Reshaping a Nanobody Against a Clostridiales ATPase

The starting design was a 118-residue nanobody that laid its three CDR loops across a largely helical face of an ATPase from a Clostridiales bacterium.

Target: MKVRKRNGSIQAFSIDKIRLTLECISDDLNQPLTGSDLSLLTEEIERKVIQTGKSIIDSAEIKKIVVEVLEKLGFKRIAKAYDEFDKSKY

Starting nanobody: EVQLVESGGGLVQPGGSLRLSCAASGYTRPIYSRGWYRQAPGKGREFVAAIDFDGDTKYADSVKGRFTISRDNSKNTVYLQMNSLRAEDTAVYYCAARRFTKPRPGYWGQGTQVTVSS

Here is the predicted structure of the unmutated complex.
Amino acid sequence: MKVRKRNGSIQAFSIDKIRLTLECISDDLNQPLTGSDLSLLTEEIERKVIQTGKSIIDSAEIKKIVVEVLEKLGFKRIAKAYDEFDKSKY
Amino acid sequence: EVQLVESGGGLVQPGGSLRLSCAASGYTRPIYSRGWYRQAPGKGREFVAAIDFDGDTKYADSVKGRFTISRDNSKNTVYLQMNSLRAEDTAVYYCAARRFTKPRPGYWGQGTQVTVSS
Repeated sequence: MKVRKRNGSIQAFSIDKIRLTLECISDDLNQPLTGSDLSLLTEEIERKVIQTGKSIIDSAEIKKIVVEVLEKLGFKRIAKAYDEFDKSKY
Repeated sequence: EVQLVESGGGLVQPGGSLRLSCAASGYTRPIYSRGWYRQAPGKGREFVAAIDFDGDTKYADSVKGRFTISRDNSKNTVYLQMNSLRAEDTAVYYCAARRFTKPRPGYWGQGTQVTVSS
């Protein structure tokens, strides 16, 4: 499975990049996720990404899945921060 | 306390090259991106280049193809290679760092002067 980034480039899907981003955002909010939380979140996110059935998935769709799973599992502040995280701004 | 220390500025002729360095220390929060801004006399501070935690780079249109940002994570340092320098590149160059949860840089160096003059 591949990911289409906002700049049009295509890369392999990596759940490890999502895990790292969750670690960094939660630490930055001073609300660190436990290893168990991270495993549960990343497993559910990966499952939903695979369930799309797509060979190439847009990064925006992955972002929606991540936010949805975070909200479902009760991590609303981290979900908001992930949703507001905008790589295009400088 | 976070510290960003720039080095490598100086006087150079048009068409020349300089390499800026920014060494960082004291982060208590994860850093999303590090980069460079510049400010010419009488003007506002403008974006030049940035590299994020994934290694993705961005450049202002005015420097694309001439400037290259890179990093050495073992030294906690970012670099700006500036080639084909022009008079309009004359400015104080500031290193900056942006946290994951903030939309703009919250950490700034004190700046290093770059002067391009024939």

Structures and outcomes alike were computed, with each change judged from a predicted complex and nothing measured. Numbering runs sequentially along each chain, without an antibody scheme.

In CDR3, Phe100 lay against the target's Cys24, Ile25 and Phe85, while Arg99 and Thr101 held its Asp28. CDR1 sat over the target's Asp27 and Asp28, and aspartates in CDR2 met target lysines.

The first round combined P30I in CDR1 with R99G in CDR3, and predicted binding deteriorated. Pro30 had rested on the target's Cys24, Asp27 and Asp28, and Arg99 had formed a salt bridge with Asp28. Glycine cannot supply that charge, a plausible cost, though the variant gave no reliable pose to inspect.

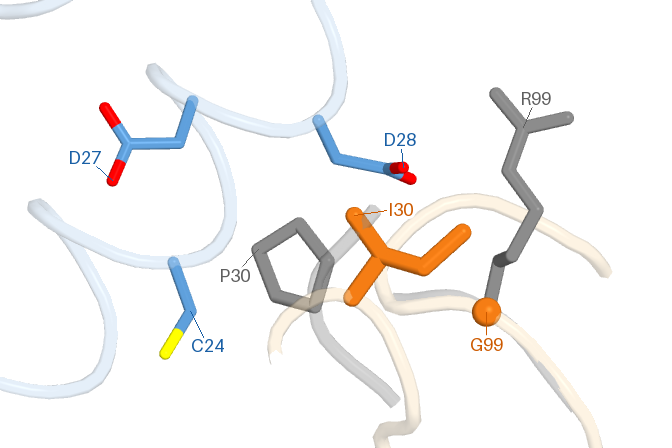
P30I and R99G overlaid on the earlier pose near target Cys24, Asp27 and Asp28, with old side chains gray, new ones orange and target residues blue. Each close-up shows one of several predicted models, with close polar atoms joined by dashes; the text follows the consensus of the predictions, so the two can differ.

Against the working design, still the original, S33P, D56S and F100H likely lost on binding by a wide margin. Ser33 had only grazed the target's Tyr90, but Asp56 had paired with its Lys5, and Phe100 had covered a hydrophobic patch that may suit polar histidine poorly. No dependable complex emerged to separate these effects.

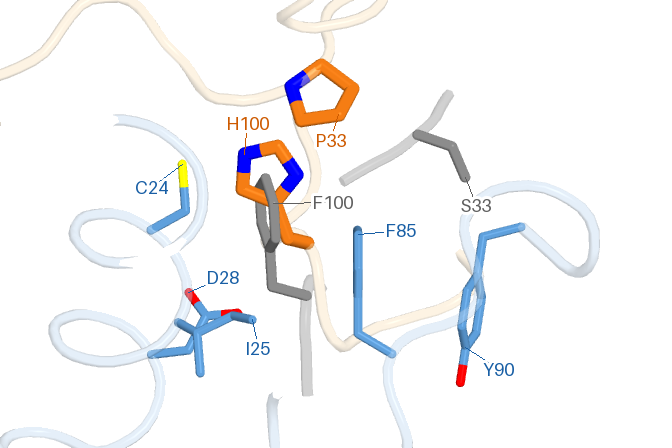
F100H and S33P with target Cys24, Ile25, Asp28, Phe85 and Tyr90.

R29T with R98Y seemed to diminish predicted affinity sharply. Both arginines had hydrogen-bonded to target backbone, Arg29 at Asp27 and Asp28, and Arg98 at Asp86 and Lys89. Neither replacement offers the same long, charged hydrogen-bond donor, but the pose was too uncertain to show which loss mattered.

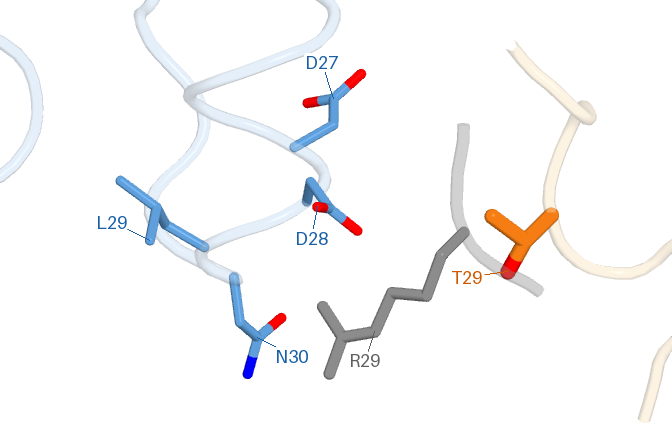
R29T overlaid on the earlier pose beside target Asp27, Asp28, Leu29 and Asn30.

With P30A and F100Y, modelled binding weakened, and the nanobody could not be placed with confidence. Alanine offered less surface to the target's Cys24, Asp27 and Asp28, while tyrosine brought a hydroxyl to the patch around its Ile25 and Phe85. Either might have hurt.

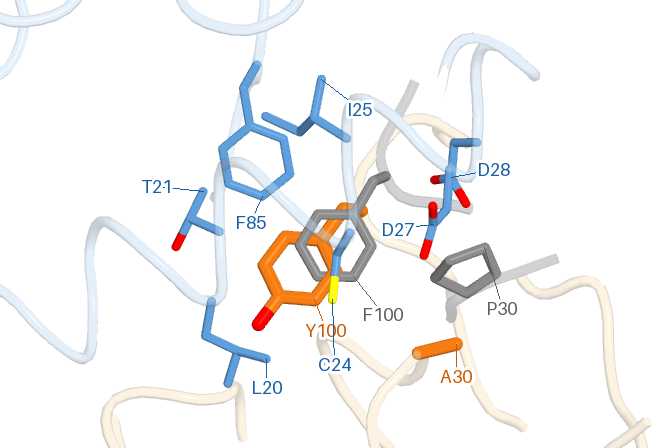
F100Y and P30A with target Cys24, Ile25, Asp27, Asp28 and Phe85.

Predicted binding deteriorated badly after S33P, K58E and R99S, again without a trustworthy pose. Proline constrained the backbone at the end of CDR1, glutamate reversed the charge of a CDR2 residue lying on the target's Tyr90, and serine gave up the salt bridge to its Asp28. Both attempts to replace Arg99 had now failed, though neither was made alone.

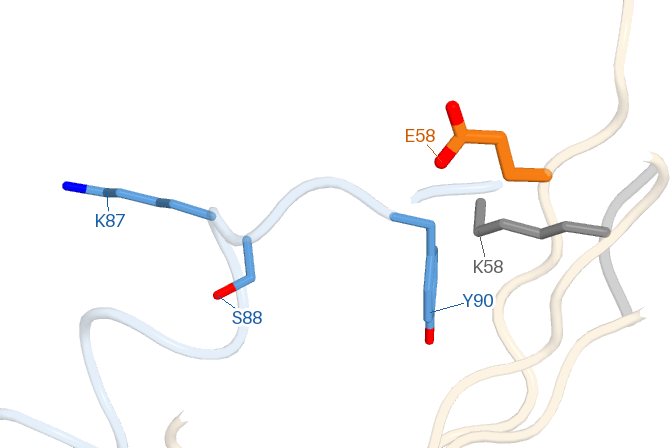
K58E near target Lys87, Ser88 and Tyr90.

P30I paired with F100I likely won on binding, and became the working design. Ile30 lay on the target's Asp27 and Asp28, while Ile100 kept the old hydrophobic contacts and also reached its Thr21 and Asp28. Nearby, the nanobody's Phe53 gained the target's Thr21 and Cys24, and Arg29 traded contact with Asp28 for a salt bridge to Asp27. The bridge from Asp56 to target Lys5 disappeared. A branched aliphatic side chain may fit this helical surface better than a flat ring, although the gain belonged to the pair.

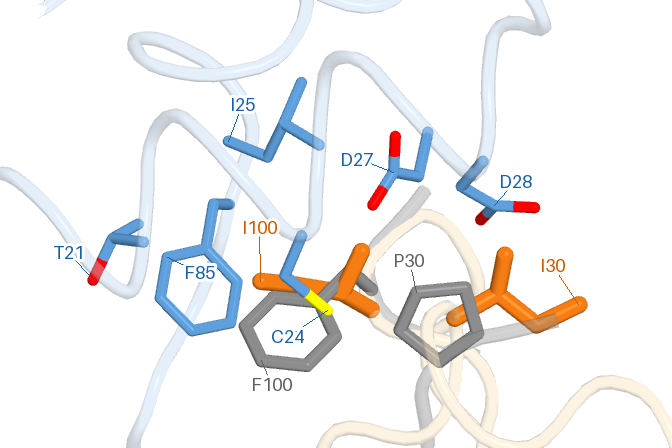
F100I and P30I with target Thr21, Cys24, Ile25, Asp27, Asp28 and Phe85.

The reversion I30P, together with R98N, seemed to diminish predicted affinity greatly. Proline sat on the target's Leu20 and Cys24 instead of its aspartates, and Ile100 lost touch with Asp28. Asn98 only brushed the target's Tyr90, apparently too short to reach the backbone that arginine had bonded.

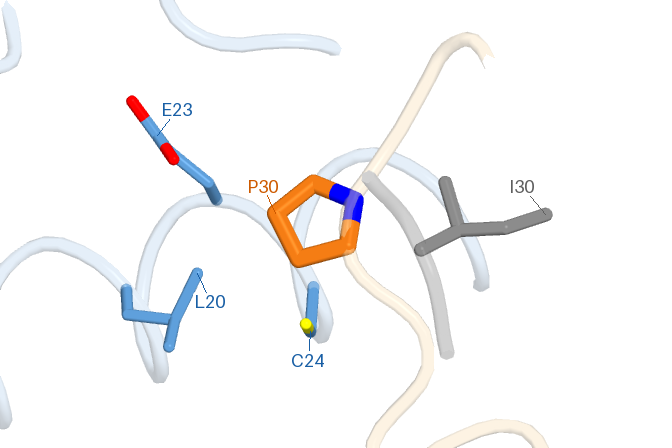
I30P near target Leu20, Glu23 and Cys24, with the old binder overlaid on the new pose.

With Y27R, R98Y and K102V, modelled binding improved, and all three were carried forward. Tyr27 had scarcely met the target, whereas Arg27 hydrogen-bonded to the backbone of its Asp27. Tyr98 gave up arginine's backbone bonds and lay against the target's Tyr90, which Val102 just grazed. Tyr90 also gained contact with the nanobody's Tyr32 and hydrogen bonds with Lys58 and the Ile100 backbone, while losing framework Phe47. R98Y had appeared earlier in a losing pair, so its value evidently depended on context or was masked by its partners.

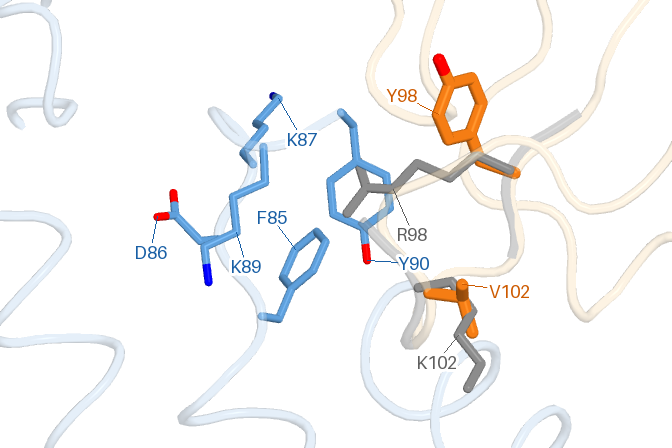
R98Y and K102V with target Phe85, Asp86, Lys87, Lys89 and Tyr90.

Predicted binding deteriorated steeply after Y32E and P103W, and no credible pose remained. Tyr32 had lain against the target's Phe85, Lys87 and Tyr90, and Pro103 against its Lys89 and Tyr90. A carboxylate is probably a poor substitute among aromatic rings, and tryptophan may have crowded or loosened CDR3.

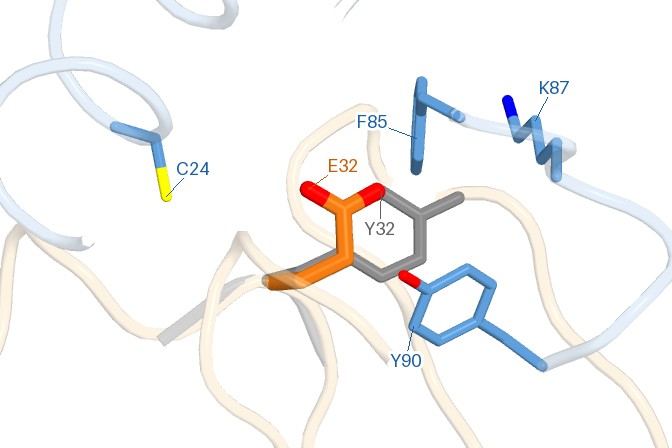
Y32E overlaid on the earlier pose near target Cys24, Phe85, Lys87 and Tyr90.

Against the working design, I100T with P103L likely lost heavily on binding. Threonine kept isoleucine's branching but was smaller and more polar, presumably a poor match for the target's Ile25 and Phe85. Leucine removed proline's restraint on the loop. The placement was too doubtful to confirm either explanation.

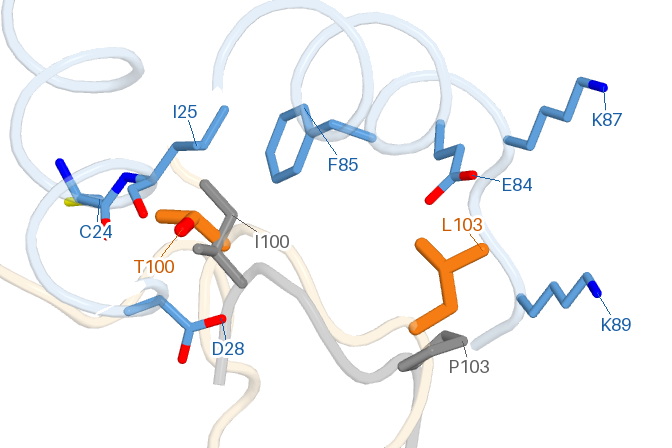
I100T and P103L with target Cys24, Ile25, Asp28, Phe85 and Lys89.

Y98M and P103A seemed to diminish predicted affinity. Met98 still touched the target's Tyr90, and Ala103 still touched its Lys89 and Tyr90, so the contacts did not explain the loss.

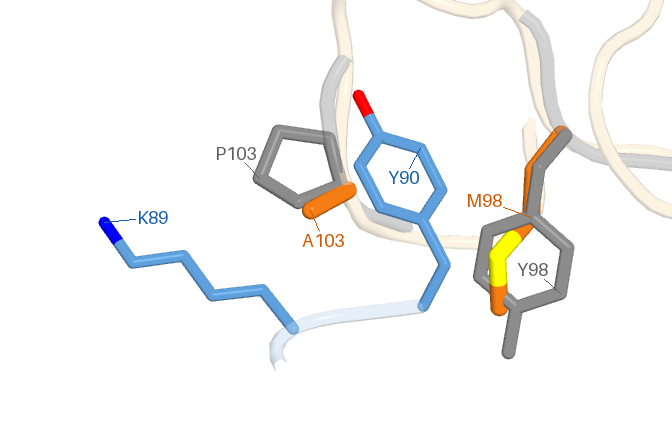
P103A and Y98M beside target Lys89 and Tyr90.

With D56E, I100D and T101V, modelled binding weakened drastically and the pose became unreliable. Glutamate lengthened a side chain then paired with the target's Lys87. Aspartate put a negative charge on the hydrophobic patch, close to the target's Asp28, and valine removed the hydroxyl through which Thr101 had bonded that same residue. The latter two looked the likelier causes.

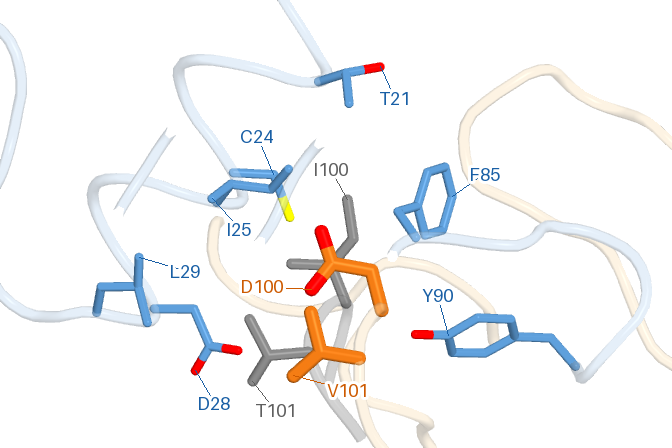
I100D and T101V overlaid on the earlier pose near target Cys24, Ile25, Asp28, Leu29 and Phe85.

Predicted binding deteriorated after R29F and F53D, and the nanobody shifted. Phe29 made no lasting contact where arginine had paired with the target's Asp27. Asp53 left the target's Leu20, Thr21 and Cys24 for a salt bridge with its Lys17. CDR1 found new contacts along that helix, but Arg27 and Ile30 lost their hold on the target's aspartates, which the new bridge apparently could not offset.

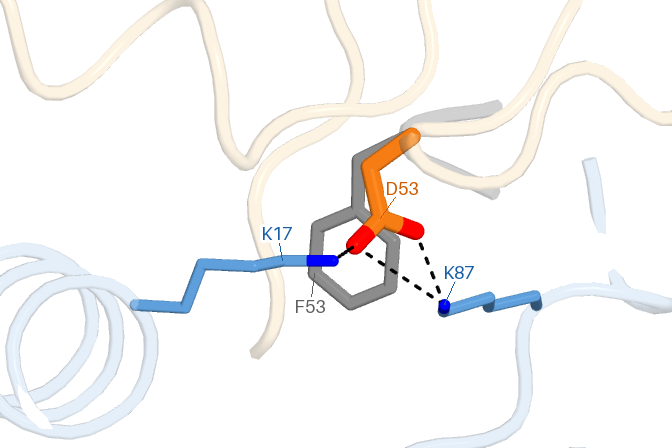
F53D near target Lys17 and Lys87, with the old binder overlaid on the new pose.

F53I with Y98I likely won on binding, and this pair entered the working design. Ile53 kept only the target's Leu20 from phenylalanine's footprint, Ile98 stayed on its Tyr90, and the nanobody's Asp54 settled against its Lys17. Neither position seemed to need a ring, although these contacts did not clearly account for the gain.

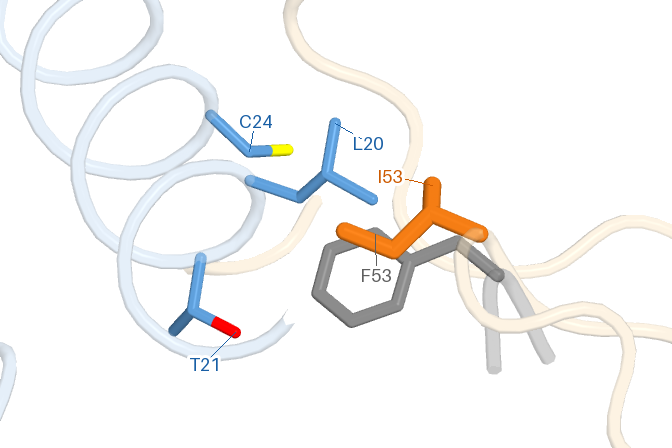
F53I with target Leu20, Thr21 and Cys24.

R29G and I98D seemed to diminish predicted affinity severely. Glycine surrendered the salt bridge to the target's Asp27, barely reaching that residue. Asp98 still met the target's Tyr90, but put a charge against a ring that had accepted hydrophobic partners. A new hydrogen bond from Tyr32 to the target's Lys87 was evidently too little compensation.

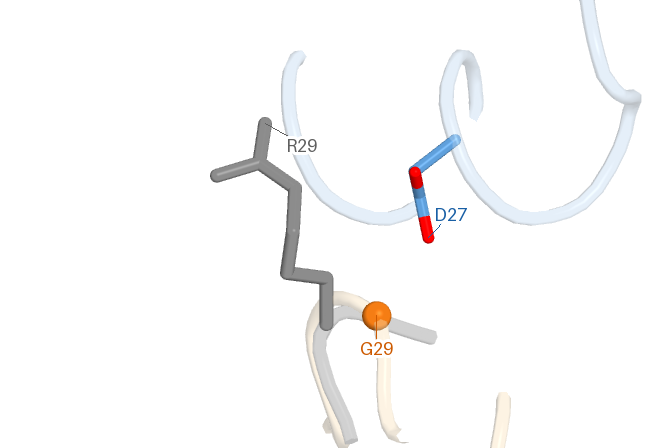
R29G beside target Asp27.

With R29V and I100V, modelled binding weakened greatly, leaving no convincing pose. Val29 could not form the salt bridge to the target's Asp27, and Val100 had one carbon fewer to cover its Cys24, Ile25 and Phe85. Since every variant lacking Arg29 had lost, the smaller change at position 100 could not be blamed on its own.

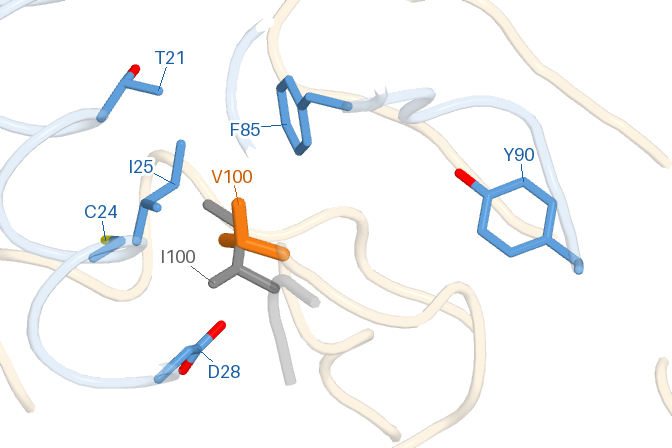
I100V with target Thr21, Cys24, Ile25, Asp28, Phe85 and Tyr90.

Predicted binding deteriorated after R27S and Y32W. Serine lost the hydrogen bonds that Arg27 had made to the target's Asp27 backbone and Asn30. Trp32 retained the target's Phe85 and Tyr90 and added its Lys87, so the missing arginine was the more visible cost, though tryptophan's bulk may have contributed.

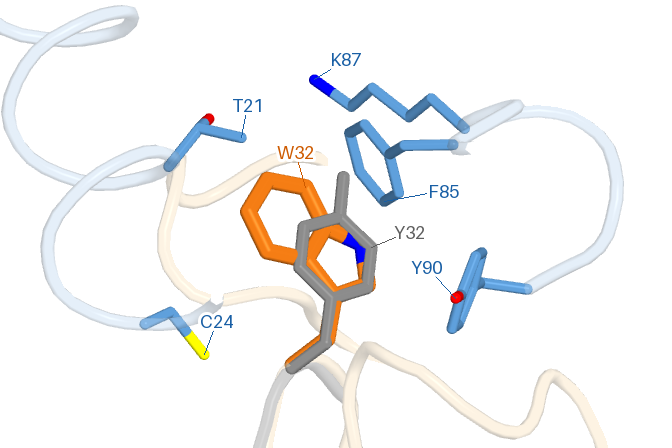
Y32W with target Cys24, Phe85, Lys87 and Tyr90.

The best design overall was therefore the one from round fourteen, carrying Y27R, P30I, F53I, R98I, F100I and K102V. It had a confidently modelled interface and was predicted to bind far better than the starting nanobody.

Final nanobody: EVQLVESGGGLVQPGGSLRLSCAASGRTRIIYSRGWYRQAPGKGREFVAAIDIDGDTKYADSVKGRFTISRDNSKNTVYLQMNSLRAEDTAVYYCAAIRITVPRPGYWGQGTQVTVSS

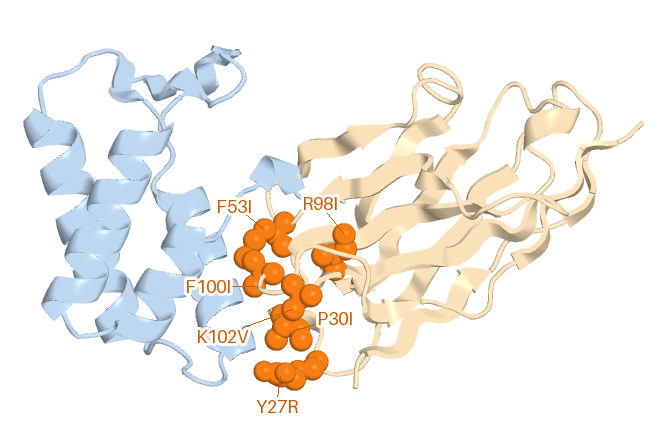
The final complex, with the target pale blue, the nanobody pale orange and side chains that differ from the start as orange spheres.

So what did this target want? Because substitutions always came in groups, the lessons for single positions remained inferences. At the target's acidic Asp27 and Asp28, the predictions favored arginines at nanobody positions 27, 29 and 99 and the hydroxyl of Thr101, with Ile30 lying alongside. They favored isoleucine at 100 on the target's Cys24, Ile25 and Phe85, and at 53 on its Leu20. Around the target's Tyr90, the preferred arrangement was Tyr32, Ile98 and Pro103, with Lys58 bonding the backbone, while nanobody Asp52, Asp54 and Asp56 answered the positive charge of target Lys87.

The predictions argued against removing those three arginines or Pro103, making position 100 polar, or placing acidic side chains at 32, 53 or 98. Overall, they favored compact hydrophobic side chains on the target's nonpolar patches, flanked by charges complementary to its own.